The surface that the binder covered was a patchwork of helix, loop and a short stretch of strand, with aromatic side chains set among polar and charged ones. It belonged to a winged helix-turn-helix domain-containing protein from Nonomuraea ferruginea, and the binder was a nanobody of 121 residues. All structures and binding outcomes described here were computed, not measured.

Target sequence: MIDYSSGVPVYRQVAAAIRDDITAGRYRPGAWLPSESQLSQMYEVGRDTVREALAHLRAEGRITTVRKRGSMVATEPTREPHHVPGGARVITRMPTPDERRDPAFRS

Starting nanobody sequence: DVQLQESGGGSVQAGGSLTLSCTASGLTNPPYINGWYRQAPGKERELIATITWGGYTWYKDSVQGRFIITRDNTGDNTKSTVTLQMNRLKPEDTAVYYCNTEDRERGLDTWGQGTRVTVSS

In silico complex, binder last:
Amino acid sequence: MIDYSSGVPVYRQVAAAIRDDITAGRYRPGAWLPSESQLSQMYEVGRDTVREALAHLRAEGRITTVRKRGSMVATEPTREPHHVPGGARVITRMPTPDERRDPAFRS
Amino acid sequence: DVQLQESGGGSVQAGGSLTLSCTASGLTNPPYINGWYRQAPGKERELIATITWGGYTWYKDSVQGRFIITRDNTGDNTKSTVTLQMNRLKPEDTAVYYCNTEDRERGLDTWGQGTRVTVSS
Repeated sequence: MIDYSSGVPVYRQVAAAIRDDITAGRYRPGAWLPSESQLSQMYEVGRDTVREALAHLRAEGRITTVRKRGSMVATEPTREPHHVPGGARVITRMPTPDERRDPAFRS
Repeated sequence: DVQLQESGGGSVQAGGSLTLSCTASGLTNPPYINGWYRQAPGKERELIATITWGGYTWYKDSVQGRFIITRDNTGDNTKSTVTLQMNRLKPEDTAVYYCNTEDRERGLDTWGQGTRVTVSS
């Protein structure tokens, strides 16, 4: 719920709400978010505010934008520098041990 | 090509219920997000409910708790039926109701022809 009296910028509140949905698994990796028009109506905010919220989420690595298609939940954890657990069931794009040791995959 | 057909509209007294259905065919590769919209006379079309392929629902405050969106995905990615159960209807729910399917991989946004709902006091 957007709190216009809180002093927190509205786009940050929209971004946080979407982030919470991603973290909870309501939007899954590789899934599309609602359109900008739908998000604008869902949160009762202007289109520019939705775009700012999505830009914020993109900068965090939470989503990627596909031109003319919209925004999609990221399939890779771009925030973790390396890593490494043996179980990759959570994230389909997590590098395998072989990929992590290959210099081509370190960048 | 995607084709949408709405049904289930009609007239009902306040407090009553109606069930709208939207059958989509010709869908390609999911996931799709489905929406129900409505347009009252003299007003702009408004989004009232959405459902994701995974079943996550959103409702506009004015219908929350009274309307229920569901989707029947029978394992056929080319076909889907989306239902809007409308309970405790009020005269202000009178509108033409439209279903919508958004195919983001194709950049397509498909709408049905609409089904009229009239709620008399």

Residues are numbered sequentially along each chain, not by an antibody scheme. At the start, all three binding loops of the nanobody met the target. In CDR1, Pro31 lay against target Trp32 and Ile33 against target Pro34. CDR2 covered target Arg26, Tyr27 and Met42, while CDR3 reached target Trp32, Leu33, Ser35 and Arg69. From the framework, Leu47 rested on target Gln38 and Gln41, and Lys60 formed a salt bridge with target Glu44. Each step edited the working design, meaning the best one up to that point.

## Step 1: Positions 58 and 106

With arginine in place of Trp58 and glutamate in place of Arg106 on the binder, the prediction was that binding fell sharply. Trp58, in CDR2, had rested on target Met42, whereas Arg106, in CDR3, had no steady partner. The variant could not be placed on the target with confidence. An indole ring suits the nonpolar side chain of methionine, so its loss was a plausible cause, but the edits were not tested separately. Neither was kept.

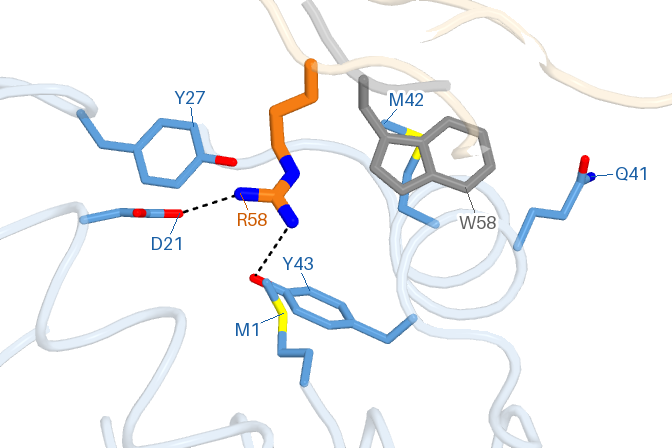
Arginine in place of binder Trp58 near target Tyr27, Gln41 and Met42, with the old side chain gray, the new one orange and the target's residues blue. In every panel, a dashed line is a polar contact in that particular model; a bond that most other predictions lack is treated as absent in the text.

## Step 2: Position 52

The variant with phenylalanine in place of Thr52 was predicted to engage the target less strongly than the working design did. This CDR2 threonine lay against target Tyr27, and the phenylalanine reached both Tyr27 and Pro34. The wider contact did not explain the decline, although the ring may have been an awkward fit for the space. Threonine stayed.

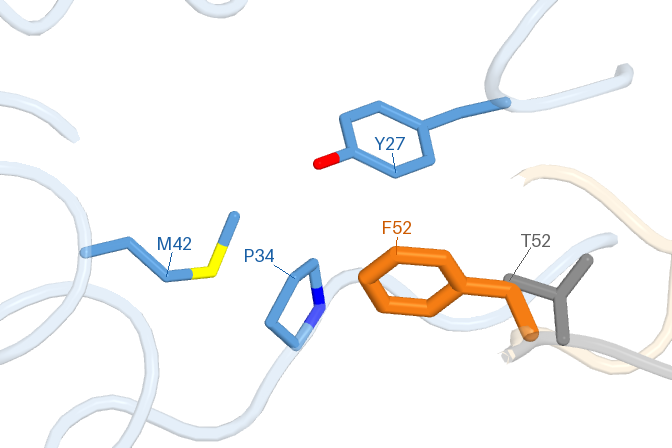
Phenylalanine in place of binder Thr52 beside target Tyr27, Pro34 and Met42, with the old binder laid onto the new pose.

## Step 3: Position 104

Leucine in place of Arg104 on the binder sent predicted binding far below that of the working design. This CDR3 arginine lay against target Trp32 and Ser35 and hydrogen-bonded to the backbone of target Leu33, while its own backbone bonded to target Arg69. Leucine gave no reliable pose and was dropped. It probably lacked both the reach and the hydrogen-bonding tip that the site called for.

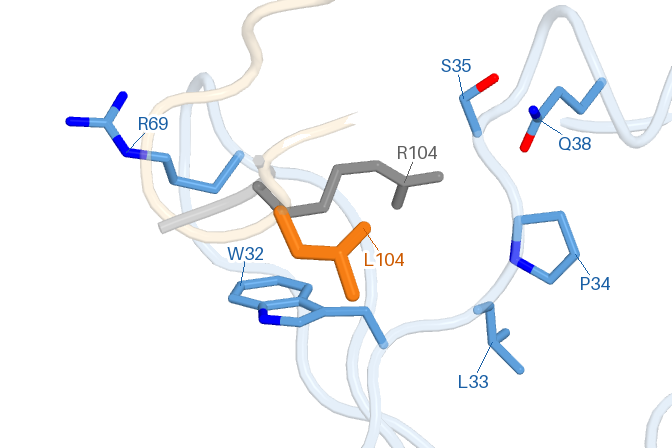
Leucine in place of binder Arg104, laid onto the earlier pose beside target Trp32, Leu33, Ser35 and Arg69.

## Step 4: Position 56

For aspartate in place of binder Tyr56, the computed verdict was a steep loss of binding. The tyrosine, in CDR2, had lain across target Arg26 and Tyr27, and without it no convincing complex emerged. A negative charge might seem suited to a neighbouring arginine, but the short aspartate apparently could not replace a broad ring. The edit was discarded.

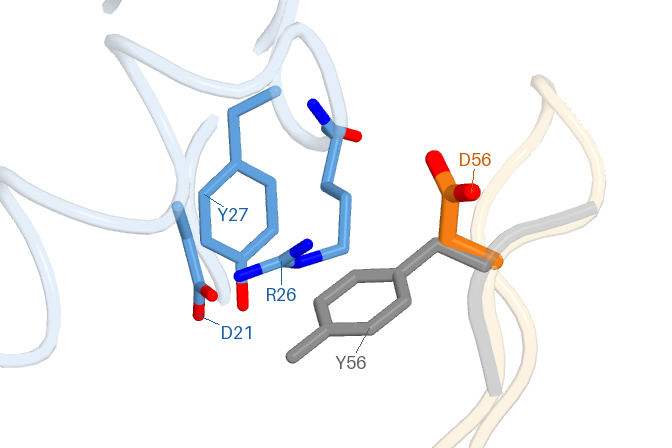
Aspartate in place of binder Tyr56, laid onto the earlier pose beside target Asp21, Arg26 and Tyr27.

## Step 5: Position 104

As modelled, the binder with valine in place of Arg104 engaged the target far less strongly than the working design did. Its position on the target was uncertain, and it was set aside. Valine is shorter even than leucine, so it presumably could neither span target Trp32 and Ser35 nor supply the bond to the Leu33 backbone.

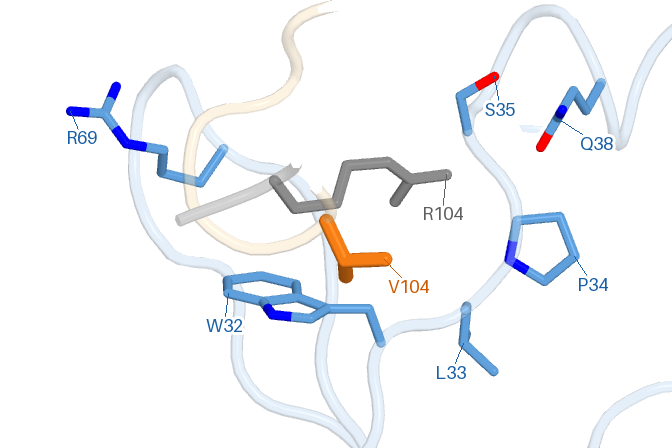
Valine in place of binder Arg104, laid onto the earlier pose beside target Trp32, Leu33, Ser35 and Arg69.

## Step 6: Position 104

Phenylalanine in place of Arg104 on the binder left expected binding far below that of the working design. A ring could in principle have stacked on target Trp32, yet no dependable pose was found. Nonpolar bulk seemed a poor substitute for arginine's long chain and charged, hydrogen-bonding end, and arginine remained.

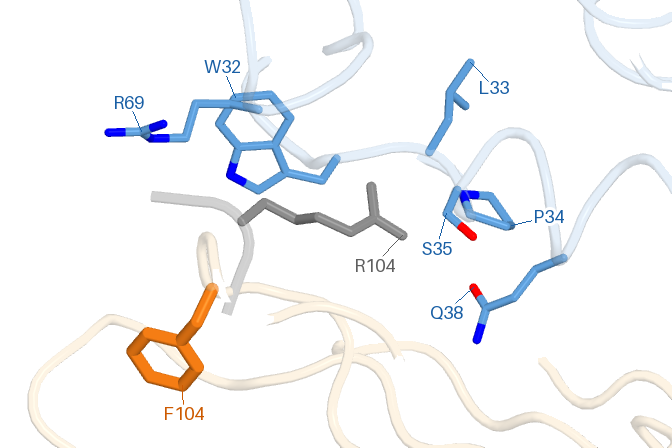
Phenylalanine in place of binder Arg104, laid onto the earlier pose beside target Trp32, Leu33, Ser35 and Arg69.

## Step 7: Position 105

With aspartate in place of binder Glu105, the prediction was that binding stayed about level. The CDR3 glutamate had hydrogen-bonded through its backbone to target Arg69, which the aspartate only grazed. Shortening the side chain while preserving its charge appeared tolerable, but brought no advantage, so glutamate stayed.

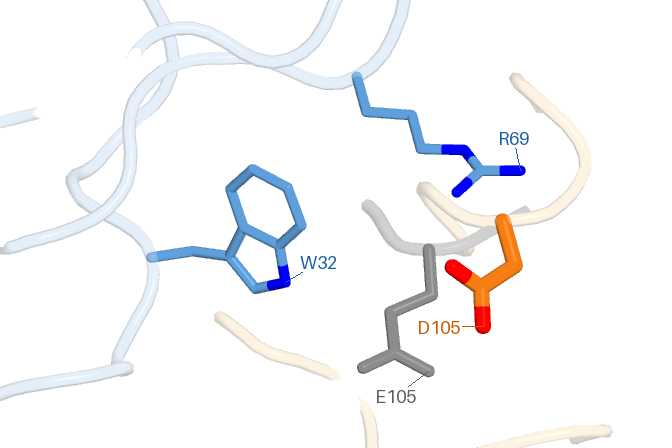
Aspartate in place of binder Glu105, with target Trp32 and Arg69.

## Step 8: Position 50

The variant with arginine in place of Thr50 was computed to engage the target much less strongly than the working design did. The small CDR2 threonine had only brushed target Gln38. With arginine the binder had no trustworthy placement, perhaps because a long, charged side chain could not be accommodated there. The edit was rejected; light contact need not mean spare room.

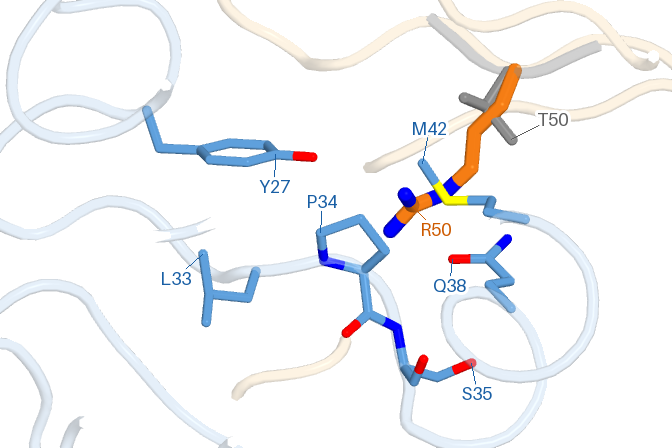
Arginine in place of binder Thr50, laid onto the earlier pose near target Pro34, Gln38 and Met42.

## Step 9: Positions 31 and 54

Asparagine in place of Pro31 and aspartate in place of Gly54 on the binder raised predicted binding above that of the working design. In CDR1, the proline had rested on target Trp32, whereas the asparagine only skimmed Gly30 and Trp32. In CDR2, the glycine had no steady contact, but the aspartate lay against target Arg28 and formed a salt bridge with it. Elsewhere, binder Leu47 gained contact with target Met42, and binder Tyr56 lost contact with target Tyr27.

The new charge pair was an attractive explanation, but neither edit was tried alone, so neither could take the credit. Both were carried forward.

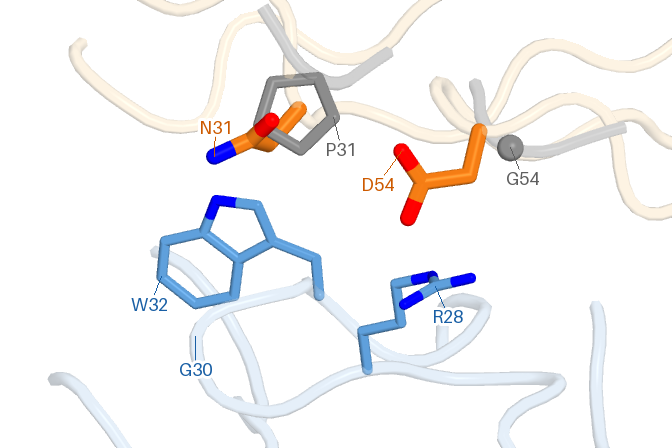
Asparagine in place of binder Pro31 and aspartate in place of binder Gly54, with target Arg28, Gly30 and Trp32.

## Step 10: Position 102

For asparagine in place of binder Glu102, the computed verdict was a gain in binding. The CDR3 glutamate had hydrogen-bonded to target Ser35, while the shorter, neutral asparagine made only glancing contact with target Gln38. Binder Tyr56, however, regained target Tyr27 and now lay against target Asp21 and hydrogen-bonded to it. Binder Ile33 lost its contact with target Pro34. Giving up a local bond may have let the binder settle better elsewhere, and Asn102 joined the working design.

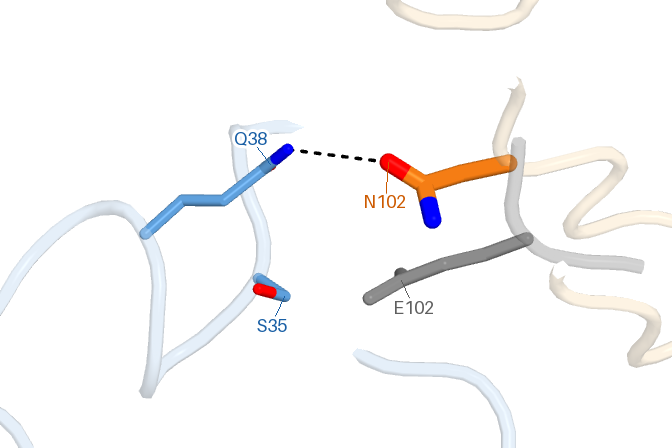
Asparagine in place of binder Glu102, with target Ser35 and Gln38.

## Step 11: Position 104

The updated binder with leucine in place of Arg104 was predicted to engage the target far less strongly than the working design did. By now the arginine hydrogen-bonded to the backbones of both target Leu33 and Arg69, and still lay against Trp32 and Ser35. Leucine, whose side chain can make no such bonds, again yielded no credible pose and was not kept.

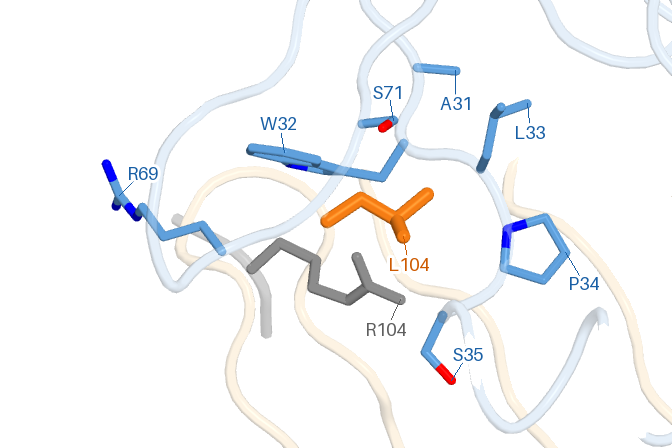
Leucine in place of binder Arg104, laid onto the earlier pose among target Trp32, Leu33, Ser35, Arg69 and Ser71.

## Step 12: Position 53

Histidine in place of Trp53 on the binder lifted modelled binding above that of the working design. Neither residue at this CDR2 position touched the target steadily. Hydrogen bonds were lost between binder Tyr37 and target Gln38, and between binder Arg104 and the backbone of target Leu33. The contacts did not explain the gain. His53 was carried forward.

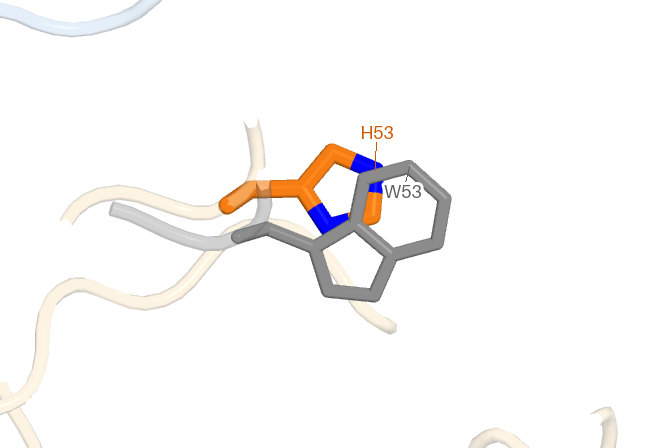
Histidine in place of binder Trp53, with the old binder laid onto the new pose and no target residue near enough to be drawn.

## Step 13: Position 104

With leucine in place of binder Arg104 in this new background, the prediction was a large fall in binding. Arginine had lain against target Trp32 and Ser35 and bonded to the Arg69 backbone, whereas leucine merely brushed Trp32 and Arg69. The pose shifted, with binder Thr50 losing contact with target Met42 and binder Tyr56 parting from target Asp21. This suggested that Arg104, which was retained, helped to position the whole nanobody.

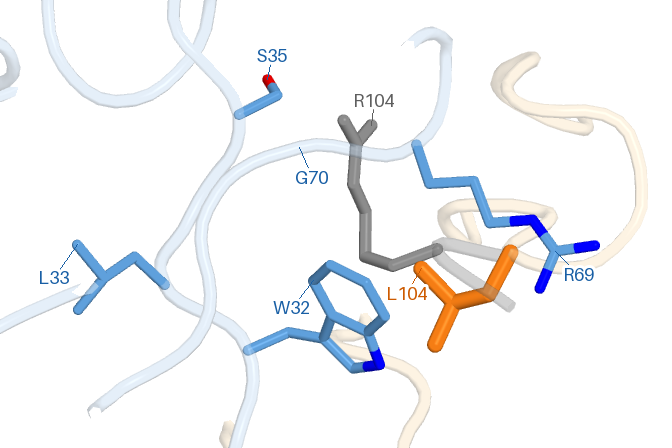
Leucine in place of binder Arg104, with target Trp32, Leu33, Ser35, Arg69 and Gly70.

## Step 14: Position 52

The variant with phenylalanine in place of Thr52 was expected to engage the target far less strongly than the working design did. The threonine now only grazed target Tyr27, yet replacing it left the binder without a reliable pose. The penalty was larger than in step 2, and both results were consistent with limited room here. Threonine stayed.

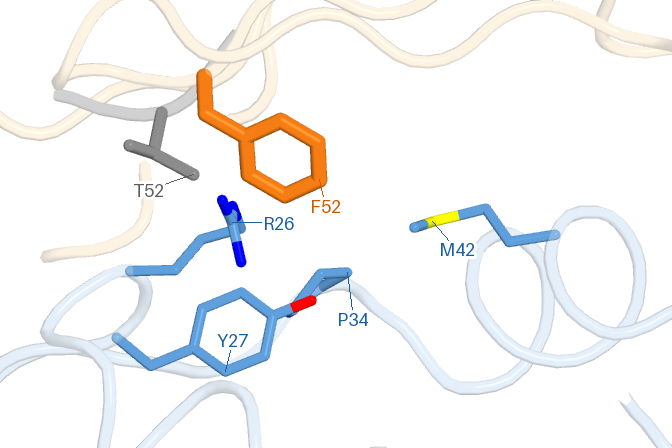
Phenylalanine in place of binder Thr52, with target Arg26, Tyr27, Pro34 and Met42.

## Step 15: Positions 56 and 106

For threonine in place of Tyr56 and histidine in place of Arg106 on the binder, the computed verdict was much weaker binding. Tyrosine had covered target Asp21, Arg26 and Tyr27 and hydrogen-bonded to Asp21. Threonine kept only Arg26, touching it and bonding to its backbone, and binder Glu105 no longer lay against target Trp32. Position 106 had no steady contact before or after. The contacts pointed to the missing ring, though the paired edits left this unproven. Both were dropped.

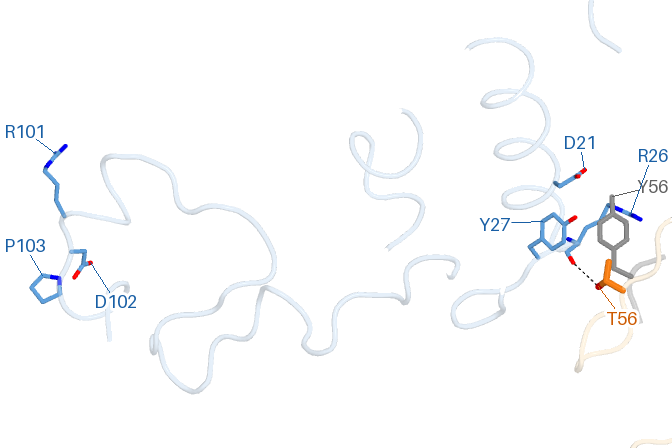
Threonine in place of binder Tyr56, with target residues including Asp21, Arg26 and Tyr27.

## Step 16: Position 107

Alanine in place of Gly107 on the binder left predicted binding about level with that of the working design. Either residue at this CDR3 position lightly touched target Lys68 and Arg69, and in the variant binder Arg104 also settled against target Arg69. The extra methyl group seemed to fit without clear benefit, so glycine was retained.

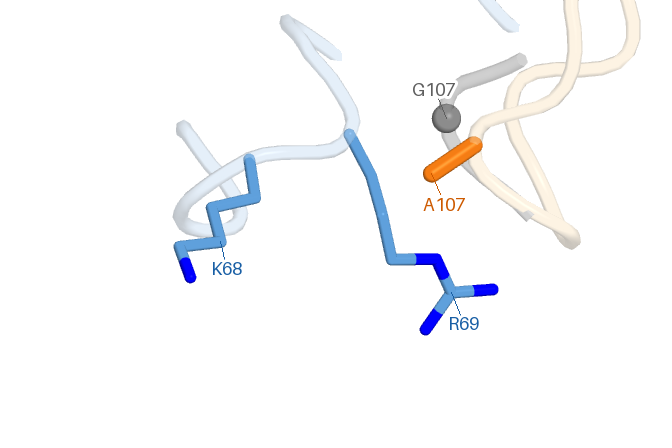
Alanine in place of binder Gly107, with target Lys68 and Arg69.

## Step 17: Position 56

As modelled, the binder with glutamate in place of Tyr56 engaged the target far less strongly than the working design did. Glutamate lay against target Arg26 and formed a salt bridge with it, but gave up Asp21 and Tyr27, and binder Glu105 ceased to rest on target Trp32. A charge pair apparently could not make up for the ring's wider coverage, and the edit was discarded.

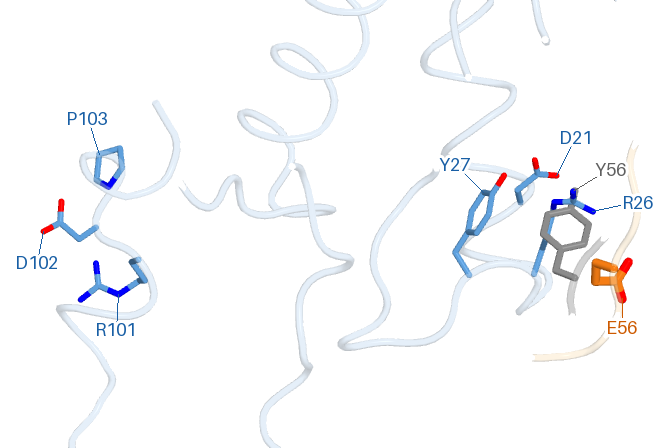
Glutamate in place of binder Tyr56, with target residues including Asp21, Arg26 and Tyr27.

## Step 18: Position 56

With glutamine in place of binder Tyr56, the prediction was that binding dropped steeply. Glutamine retained only the contact with target Arg26. Binder Arg104 recovered its bond to the target Leu33 backbone, but binder Leu47 left target Met42, and binder Glu105 lost both its packing and its hydrogen bond with target Trp32. Since this neutral residue fared poorly too, the missing ring was a likelier common cause than negative charge. Tyrosine stayed.

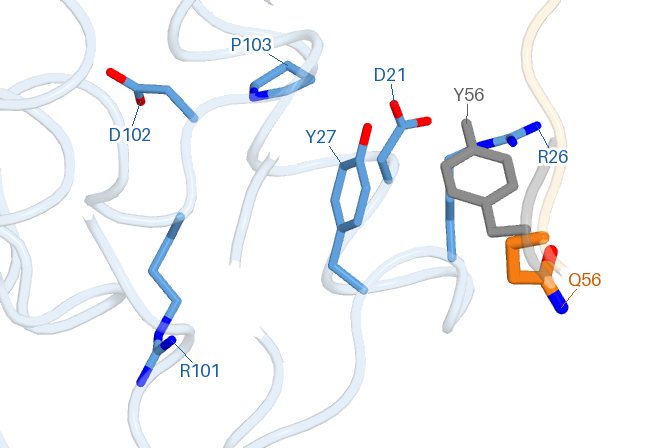
Glutamine in place of binder Tyr56, with target residues including Asp21, Arg26 and Tyr27.

## The resulting design

The overall best was the design reached in step 12, with asparagine in place of Pro31, histidine in place of Trp53, aspartate in place of Gly54 and asparagine in place of Glu102. Its predicted binding was far better than at the start, and its interface was modelled with confidence.

Final nanobody sequence: DVQLQESGGGSVQAGGSLTLSCTASGLTNPNYINGWYRQAPGKERELIATITHDGYTWYKDSVQGRFIITRDNTGDNTKSTVTLQMNRLKPEDTAVYYCNTNDRERGLDTWGQGTRVTVSS

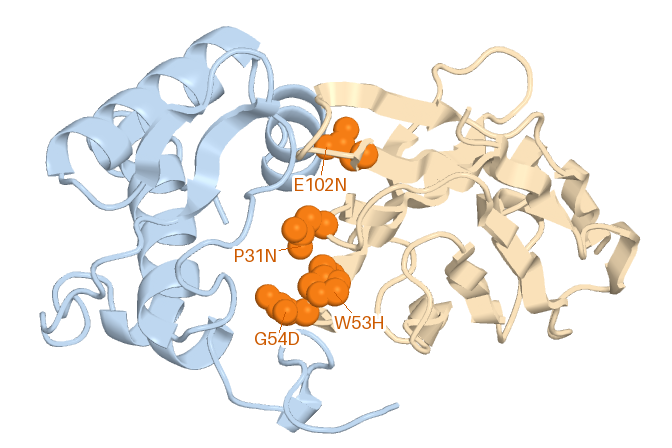
The whole final complex, with the target pale blue, the binder pale orange and the side chains that differ from the start as orange spheres.

Above all, the predictions favored arginine at binder position 104, long enough to lie on target Trp32 and Ser35 while bonding to the target backbone, and tyrosine at 56, spanning target Asp21, Arg26 and Tyr27 and hydrogen-bonding to Asp21. In the final model, binder Leu47, Thr50 and Trp58 supplied uncharged packing around target Met42, and binder Ile33 again met target Pro34. Binder Lys60 paired with target Glu44, while binder Glu105 held target Trp32 and Arg69.

The predicted gains came from outside those anchors: Asn31 together with Asp54, then Asn102, then His53. The Asp54 salt bridge was not among the final model's main contacts, so its part remained uncertain. Aspartate at 105 and alanine at 107 were tolerated. The predictions weighed against nonpolar replacements for Arg104, non-aromatic ones for Tyr56, bulky side chains in place of Thr50 or Thr52 and, less certainly, arginine in place of Trp58.